Client: How does a binder grip a site made mostly of loops, where greasy side chains lie among charges and exposed backbone? My target is a phosphotyrosine protein phosphatase I domain-containing protein from Clostridiaceae.

Target: MKMAFVCNGSSARAQMAAAIGREFFKDAEISAVGSLEGETLDPMVTKVLSEDGISTENLTLKTLFDMDFDLDYALIVGCDEGGCPLVFADKVIEWDFITNLKEQGEEAYVEAKNQLKEEIKKFYMETFAS

Starting 91-residue minibinder: GNFEASLTPPEEVEYDEDLKEGLALFVFYIYITEDGEEKEYQLKVPAPKIESEEELERAKEKAEKLKKKIKKGFEKRGVEVEVDDVEIYNN

Modelled complex:
Amino acid sequence: MKMAFVCNGSSARAQMAAAIGREFFKDAEISAVGSLEGETLDPMVTKVLSEDGISTENLTLKTLFDMDFDLDYALIVGCDEGGCPLVFADKVIEWDFITNLKEQGEEAYVEAKNQLKEEIKKFYMETFAS
Amino acid sequence: GNFEASLTPPEEVEYDEDLKEGLALFVFYIYITEDGEEKEYQLKVPAPKIESEEELERAKEKAEKLKKKIKKGFEKRGVEVEVDDVEIYNN
Repeated sequence: MKMAFVCNGSSARAQMAAAIGREFFKDAEISAVGSLEGETLDPMVTKVLSEDGISTENLTLKTLFDMDFDLDYALIVGCDEGGCPLVFADKVIEWDFITNLKEQGEEAYVEAKNQLKEEIKKFYMETFAS
Repeated sequence: GNFEASLTPPEEVEYDEDLKEGLALFVFYIYITEDGEEKEYQLKVPAPKIESEEELERAKEKAEKLKKKIKKGFEKRGVEVEVDDVEIYNN
């Protein structure tokens, strides 16, 4: 199963969502996608997730320019001034509740983490629980 | 076949303030034919600021690759599509 968490712009929210998603969807190929080439793992994403024991090791980072367009699930988690990204998947879900993390402090990252944990759990239970 | 995506209608295109923060913007014009009617959509993709001729050539190559992927993605799903030349805005 191929799954991507996608932002149009910085991928910090997608990185956080993908790491959380790996805790639920253990057999999925999961990628974090943004549009800004050269991005690396955001240290604040790793910091706030580590407080919950969630690893960011070996997280797959891609851009909209090199992402796979044959996905089972694409979850749009970042729609900013550039708008929402174009993605192709069997199912596309748009979550527009996460505020852009650019130049934000740790509290914003913690809030985004809590929102994503709640929404990803709901998505998992609704999709894969009987 | 699913192709769920965000597409901006033509009259709602505005260049945003991210161009002022050292970003470039790719704008793709996508024409989709539905029930014999052609509709125009715009896709805006932020990218790193372009600061040299070498970076511009790389940006054009990336834009062309993505244009082809978008066209192929729609065509694989049975959608009649044309993707026009991409515009690259740099601030």

Consultant: It generally has to cover the greasy groups while leaving polar ones a partner or access to water. All structures and binding effects here are computed, not measured.

Client: Take binder phenylalanine 26 to leucine and phenylalanine 74 to isoleucine. The first ring rests on target Phe65, the second on target Leu86 and Phe88. Does this tend to improve or spoil binding?

Consultant: It is predicted to spoil it badly, leaving no reliable pose. Smaller side chains probably cover those hydrophobic residues less well, though either replacement could be responsible.

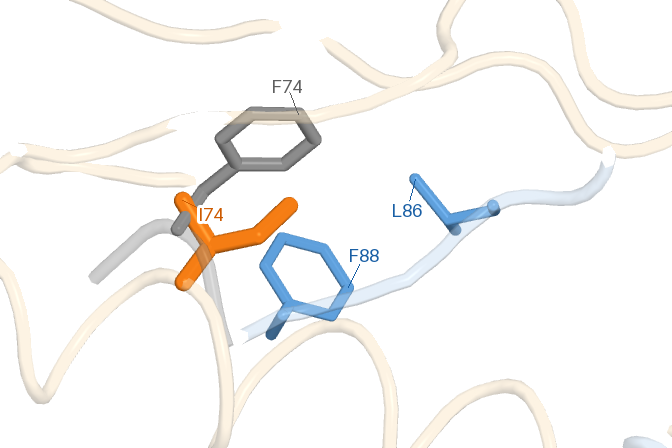
Binder phenylalanine 74 to isoleucine beside target Leu86 and Phe88, with the old side chain gray, the new orange and the target's residues blue. In every panel, a dashed line is a polar contact in that particular model; the text follows the consensus of the predictions, so the two can differ.

Client: Next are aspartate 18 to tyrosine and lysine 69 to arginine. Asp18 sits against the like-charged target Glu81. Lys69 hydrogen-bonds to the backbone of target Phe65 and Met67 and touches Phe69. Is binding diminished?

Consultant: No, it is predicted to be enhanced, and this variant becomes the baseline. Tyr18 lies against target Gly82, while Arg69 keeps the lysine's contacts. Relief of charge repulsion is plausible, but the two effects aren't separated.

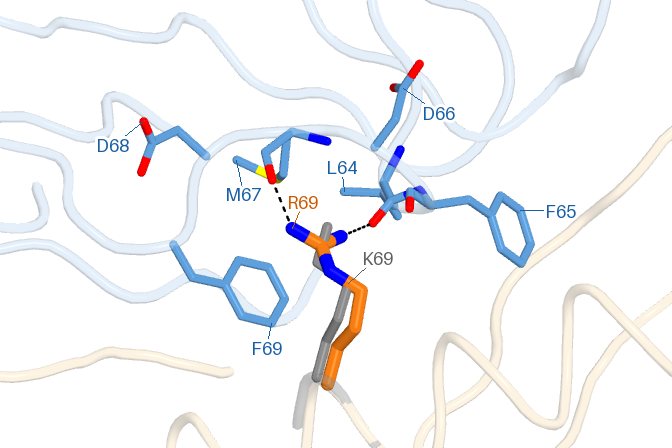
Lysine 69 to arginine beside the target stretch from Leu64 to Phe69.

Client: Do aspartate 16 to alanine and leucine 43 to tryptophan leave binding intact? Asp16 has no lasting contact, and Leu43, on the binder's second strand, meets target Leu86.

Consultant: No, predicted binding is impaired. Trp43 reaches target Leu64, Pro85 and Leu86, and Ala16 makes no steady contact. The broader contact doesn't explain the loss; the ring may fit awkwardly, or Asp16 may matter to the binder's fold.

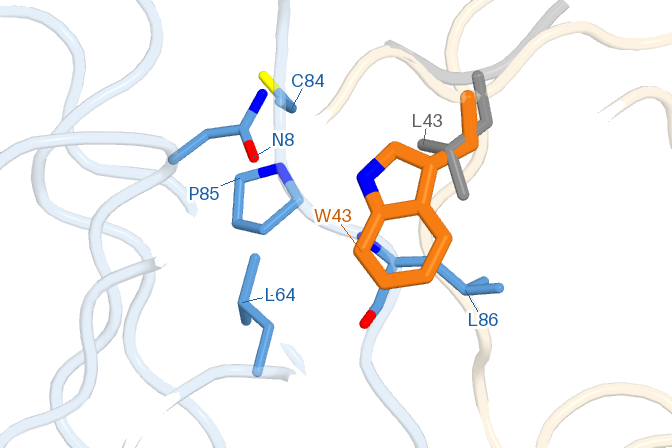
Leucine 43 to tryptophan among target Asn8, Leu64, Cys84, Pro85 and Leu86.

Client: Would proline 48 to valine with glycine 73 to alanine bind any differently? Pro48, in a loop, touches target Leu36 and Glu37. Gly73, in the second helix, grazes target Phe88.

Consultant: Yes, more strongly in the prediction, so both carry forward. Val48 keeps the Leu36 contact, and Ala73 meets target Phe69 and Phe88. Binder Ile70 also reaches target Phe69, and binder Arg77 pairs with target Asp70. Alanine's methyl may fill a gap and steady the helix, though valine could contribute too.

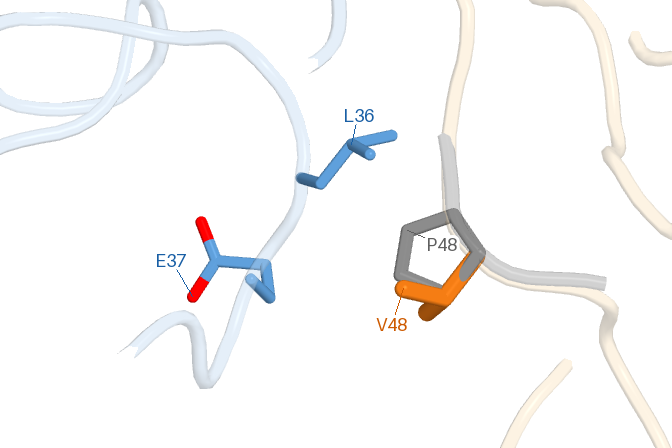
Proline 48 to valine beside target Leu36 and Glu37.

Client: Where does proline 46 to valine with arginine 58 to glutamate land relative to the baseline? Pro46 touches target Gly9 and has a backbone hydrogen bond to Ser35. Arg58 makes no steady contact.

Consultant: Far below it, as modelled. Val46 lies against target Ser35, Glu37 and Phe65, and binder Lys44 loses its backbone bond to target Asn8, among other losses. Glu58 has no steady partner, but the charge reversal might disturb the binder's helix. This pair alone can't assign blame.

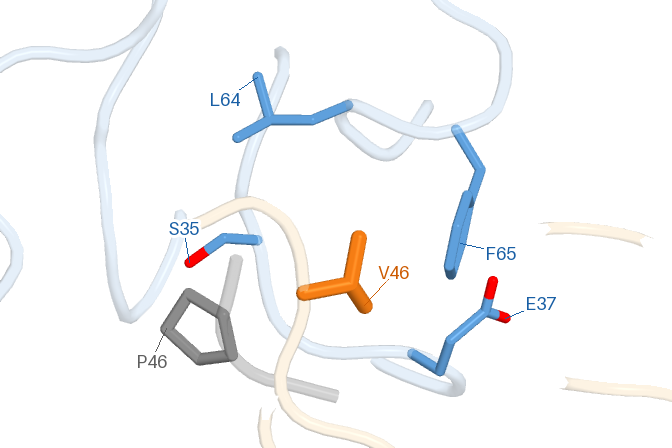
Proline 46 to valine near target Ser35, Glu37, Leu64 and Phe65, with the old binder laid onto the new pose.

Client: Do tyrosine 18 to phenylalanine and glutamate 21 to aspartate tend to help or harm? Tyr18 now hydrogen-bonds to the backbone of target Glu81 and Gly82, and Glu21 forms a salt bridge with target Lys102.

Consultant: They seem to do neither in the prediction, so the baseline stays. Phe18 rests on Glu81 and Gly82, and Asp21 keeps the bridge. The hydroxyl and the acid's length both appear negotiable.

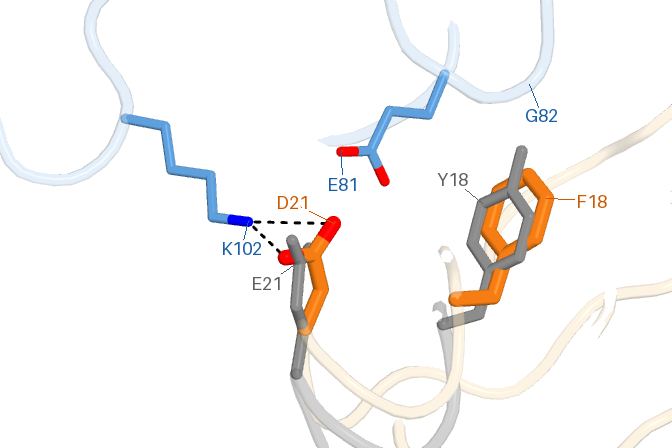
Tyrosine 18 to phenylalanine and glutamate 21 to aspartate with target Glu81, Gly82 and Lys102.

Client: Is binding diminished by glutamate 4 to phenylalanine with alanine 5 to isoleucine? Glu4 hydrogen-bonds to the backbone of target Ala89 and Val92 and lies along Lys91. Ala5 touches target Phe88.

Consultant: No, predicted binding is about level, and the baseline stands. Phe4 touches target Val92 and bonds backbone to backbone with Val87, while Ile5 meets target Leu86. Binder Ser6 loses its bond to target Pro85. The loop seems to trade one set of contacts for another.

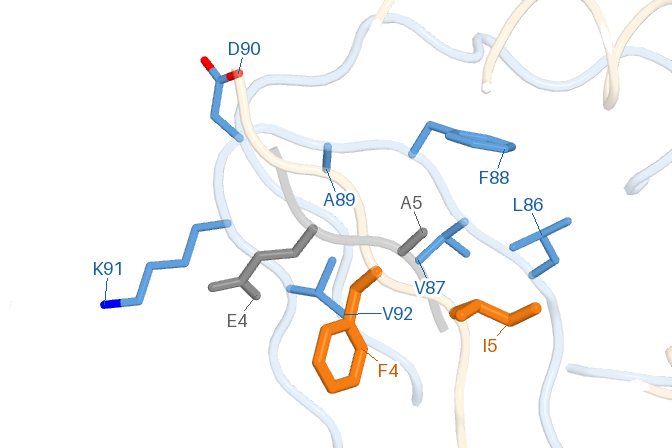
Glutamate 4 to phenylalanine and alanine 5 to isoleucine along target Leu86 to Val92.

Client: Do asparagine 2 to histidine and phenylalanine 3 to tyrosine leave binding intact? Asn2 brushes target Asp90, and Phe3 rests on target Phe88.

Consultant: Yes, it is predicted to be essentially untouched, and neither is kept. His2 still only brushes Asp90. Tyr3 hydrogen-bonds to target Asp70, which loses its bridge to binder Arg77, so gains and losses may cancel.

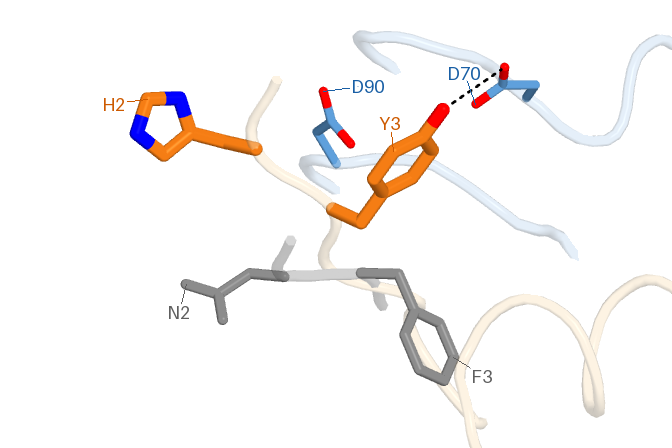
Phenylalanine 3 to tyrosine and asparagine 2 to histidine near target Asp70 and Asp90, with the old binder laid onto the new pose.

Client: Would leucine 66 to aspartate with lysine 76 to histidine change binding? Leu66 sits against target Phe65 and Phe69, and Lys76 pairs with target Asp70.

Consultant: Yes, it is expected to be far weaker, with no dependable pose. Burying a carboxylate against aromatic rings is probably costly, and mostly neutral histidine is a poor stand-in for lysine in a salt bridge.

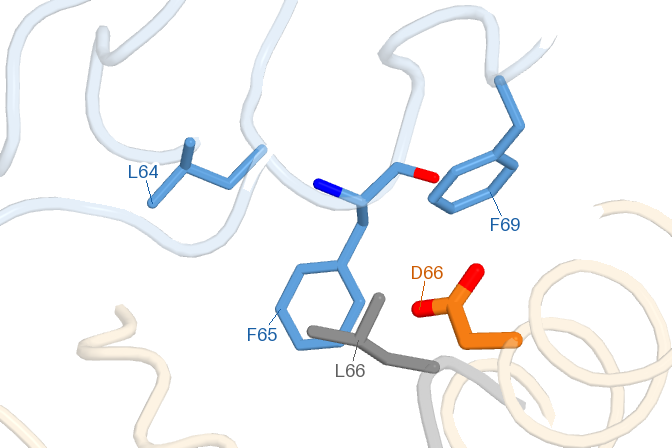
Leucine 66 to aspartate near target Leu64, Phe65 and Phe69.

Client: Where does lysine 62 to tyrosine with arginine 77 to methionine land? Lys62 bridges to target Glu37. Arg77 bridges to target Asp70, bonds to the Phe69 backbone and lies on Phe88.

Consultant: Far below the baseline in the prediction, without a trustworthy pose. Both replacements remove a positive charge facing a target acid, a likely cost, though their shares are unknown.

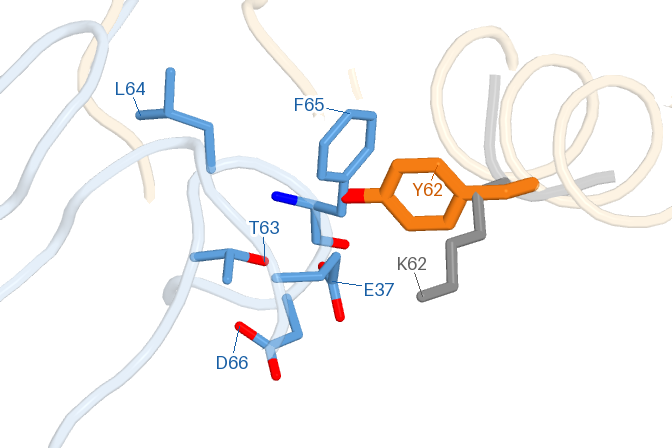
Lysine 62 to tyrosine near target Glu37 and Thr63 to Asp66, with the variant laid onto the earlier design's pose.

Client: Do glutamate 4 to tyrosine and isoleucine 30 to lysine tend to improve or spoil binding? Glu4 holds target Ala89, Lys91 and Val92, while Ile30, on the first strand, just reaches target Leu86.

Consultant: They are predicted to spoil it severely. Tyr4 retains only Val92, Lys30 has no steady contact, and binder Ala5, Ser6 and Tyr18 lose interactions. Since a ring at position 4 is tolerated alongside Ile5, I suspect the lysine disrupts the binder's own packing, but that is unproven.

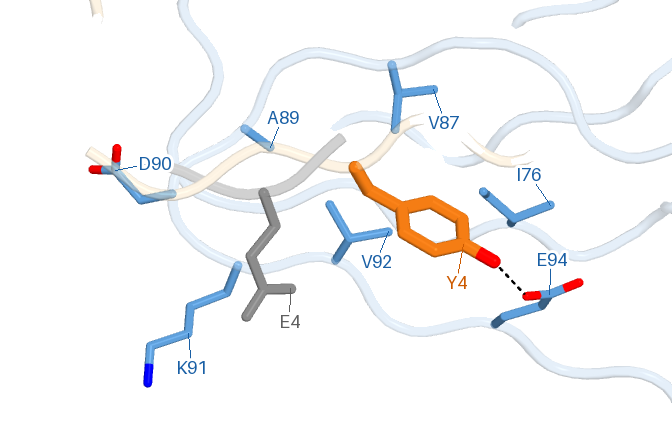
Glutamate 4 to tyrosine near target Ile76, Val87, Ala89 to Val92 and Glu94.

Client: Is binding diminished by leucine 43 to serine with valine 48 to isoleucine? In the baseline, Leu43 covers target Pro85 and Leu86, and Val48 touches target Leu36.

Consultant: Yes, greatly, as computed. Ser43 touches only Leu86, Ile48 shifts to target Glu37, and binder Arg77 leaves target Phe88. With the tryptophan variant, this suggests position 43 suits a medium hydrophobic residue, although neither variant isolates it.

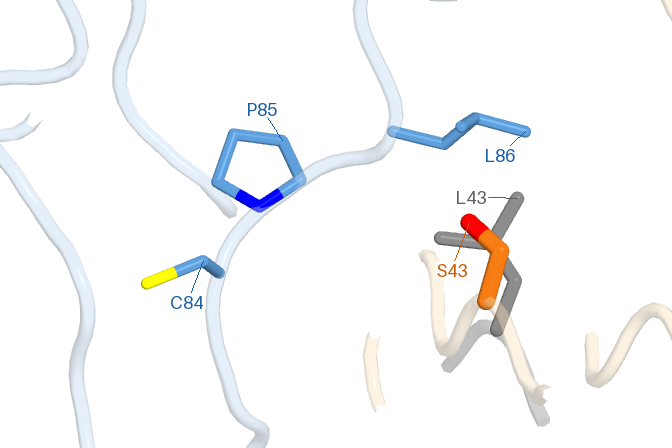
Leucine 43 to serine beside target Cys84, Pro85 and Leu86.

Client: Do glutamate 4 to tryptophan and isoleucine 30 to arginine leave binding intact? Again, Glu4 holds target Ala89, Lys91 and Val92, and Ile30 grazes target Leu86.

Consultant: No, predicted binding is heavily impaired. Trp4 keeps only Val92, and Arg30 finds no steady partner. Binder Phe26 loses target Phe65, and binder Ser6 and Tyr18 lose hydrogen bonds. A charge at position 30 is again suspect, but again comes with a large ring at 4.

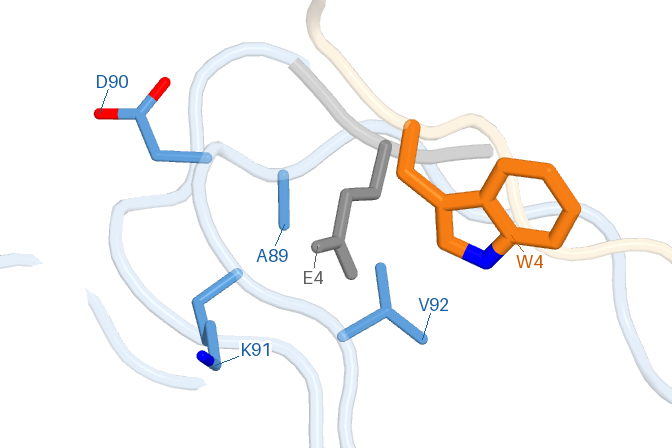
Glutamate 4 to tryptophan beside target Ala89, Asp90, Lys91 and Val92.

Client: Would proline 46 to valine with lysine 49 to proline bind any differently? Pro46 contacts target Gly9 and Ser35, and Lys49 has no lasting contact.

Consultant: Yes, more strongly by prediction, making this the baseline. The Val46 backbone bonds to target Asn8 and Ser35, and binder Val45 gains target Leu64, though Tyr18 loses its bond to target Gly82. Valine offers a backbone NH that proline lacks, and Pro49, without steady contact, may stiffen the loop. Because Val46 fares so poorly with Glu58, its effect seems to depend on its company.

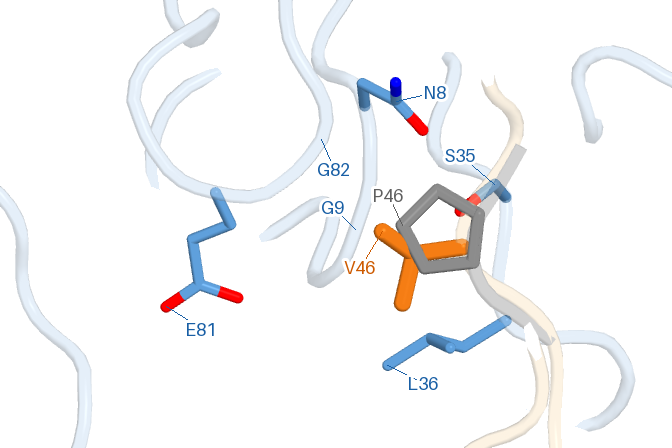
Proline 46 to valine among target Asn8, Gly9, Ser35, Leu36, Glu81 and Gly82.

Client: Where does leucine 7 to methionine with arginine 69 to leucine land? Leu7 skims target Leu86. Arg69 bonds to the backbone of target Phe65 and Met67 and touches Asp66 and Phe69.

Consultant: Far below the baseline, as modelled. Leu69 keeps only Phe69, Met7 has no steady contact, and binder Leu43 loses target Pro85. The likeliest reason is that leucine cannot donate the hydrogen bonds that lysine and arginine supply.

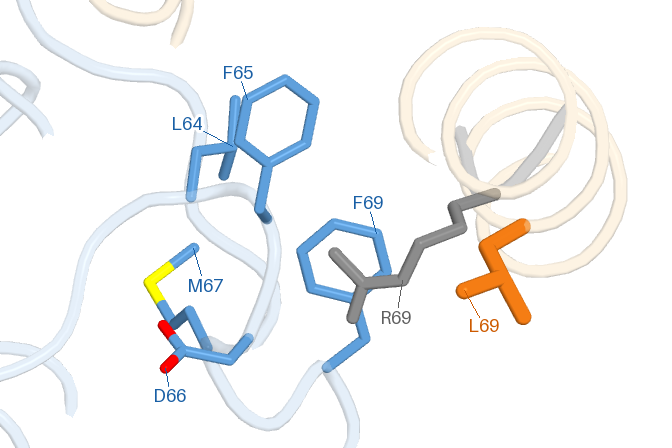
Arginine 69 to leucine beside target Leu64 to Met67 and Phe69.

Client: Do valine 46 to alanine and alanine 73 to phenylalanine tend to help or harm? The Val46 backbone bonds to target Asn8 and Ser35, and Ala73 touches target Phe69 and Phe88.

Consultant: They are predicted to harm binding greatly. Ala46 bonds only to Ser35, and Phe73 meets the same two rings. Contacts shift elsewhere, with binder Glu17 approaching the like-charged target Glu81. Phenylalanine may crowd the site, or alanine may loosen the strand.

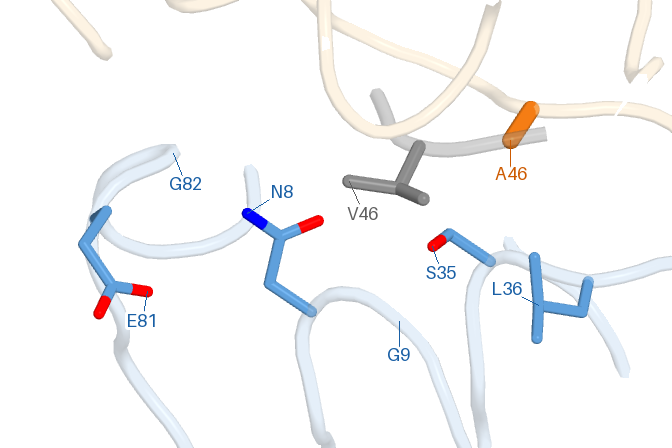
Valine 46 to alanine among target Asn8, Gly9, Ser35, Leu36, Glu81 and Gly82.

Client: Which design comes out best?

Consultant: The one carrying Tyr18, Val46, Val48, Pro49, Arg69 and Ala73. It is predicted to bind far better than the start, with a confidently modelled interface.

Its sequence: GNFEASLTPPEEVEYDEYLKEGLALFVFYIYITEDGEEKEYQLKVVAVPIESEEELERAKEKAEKLKKRIKKAFEKRGVEVEVDDVEIYNN

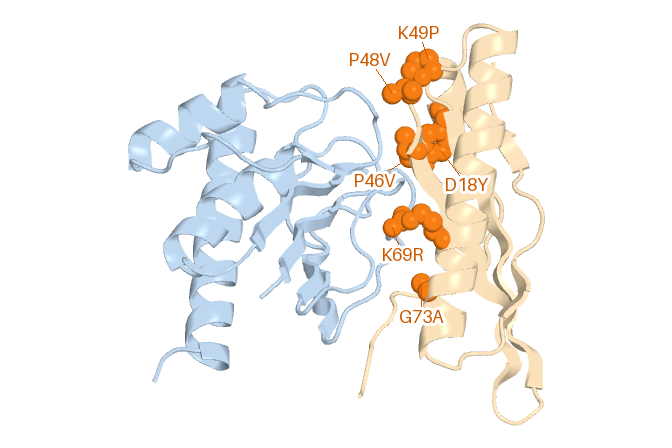
The whole final complex, with the target pale blue, the binder pale orange and side chains that differ from the start as orange spheres.

Client: So what does this target want?

Consultant: The predictions favor hydrophobic cover for target Phe65, Phe69, Leu86 and Phe88, supplied by binder Phe26, Leu43, Leu66, Ile70, Phe74 and a small Ala73. Around that, they favor positive binder residues at 62 for target Glu37 and at 76 and 77 for target Asp70, plus a long hydrogen-bond donor at 69. The binder backbone at 44 and 46 engages target Asn8 and Ser35, best with Val46 accompanied by Val48 and Pro49. A ring at binder 18 suits target Glu81 and Gly82, and an acid at 21 suits target Lys102. Binder positions 2 to 5 allow some variation.

Since the replacements come in pairs, the warnings are inferences. The predictions argue against shrinking the binder's Phe26 and Phe74, stripping its positive groups, putting charge at 30 or 66, reversing it at 58, and adding bulk at 43 or 73.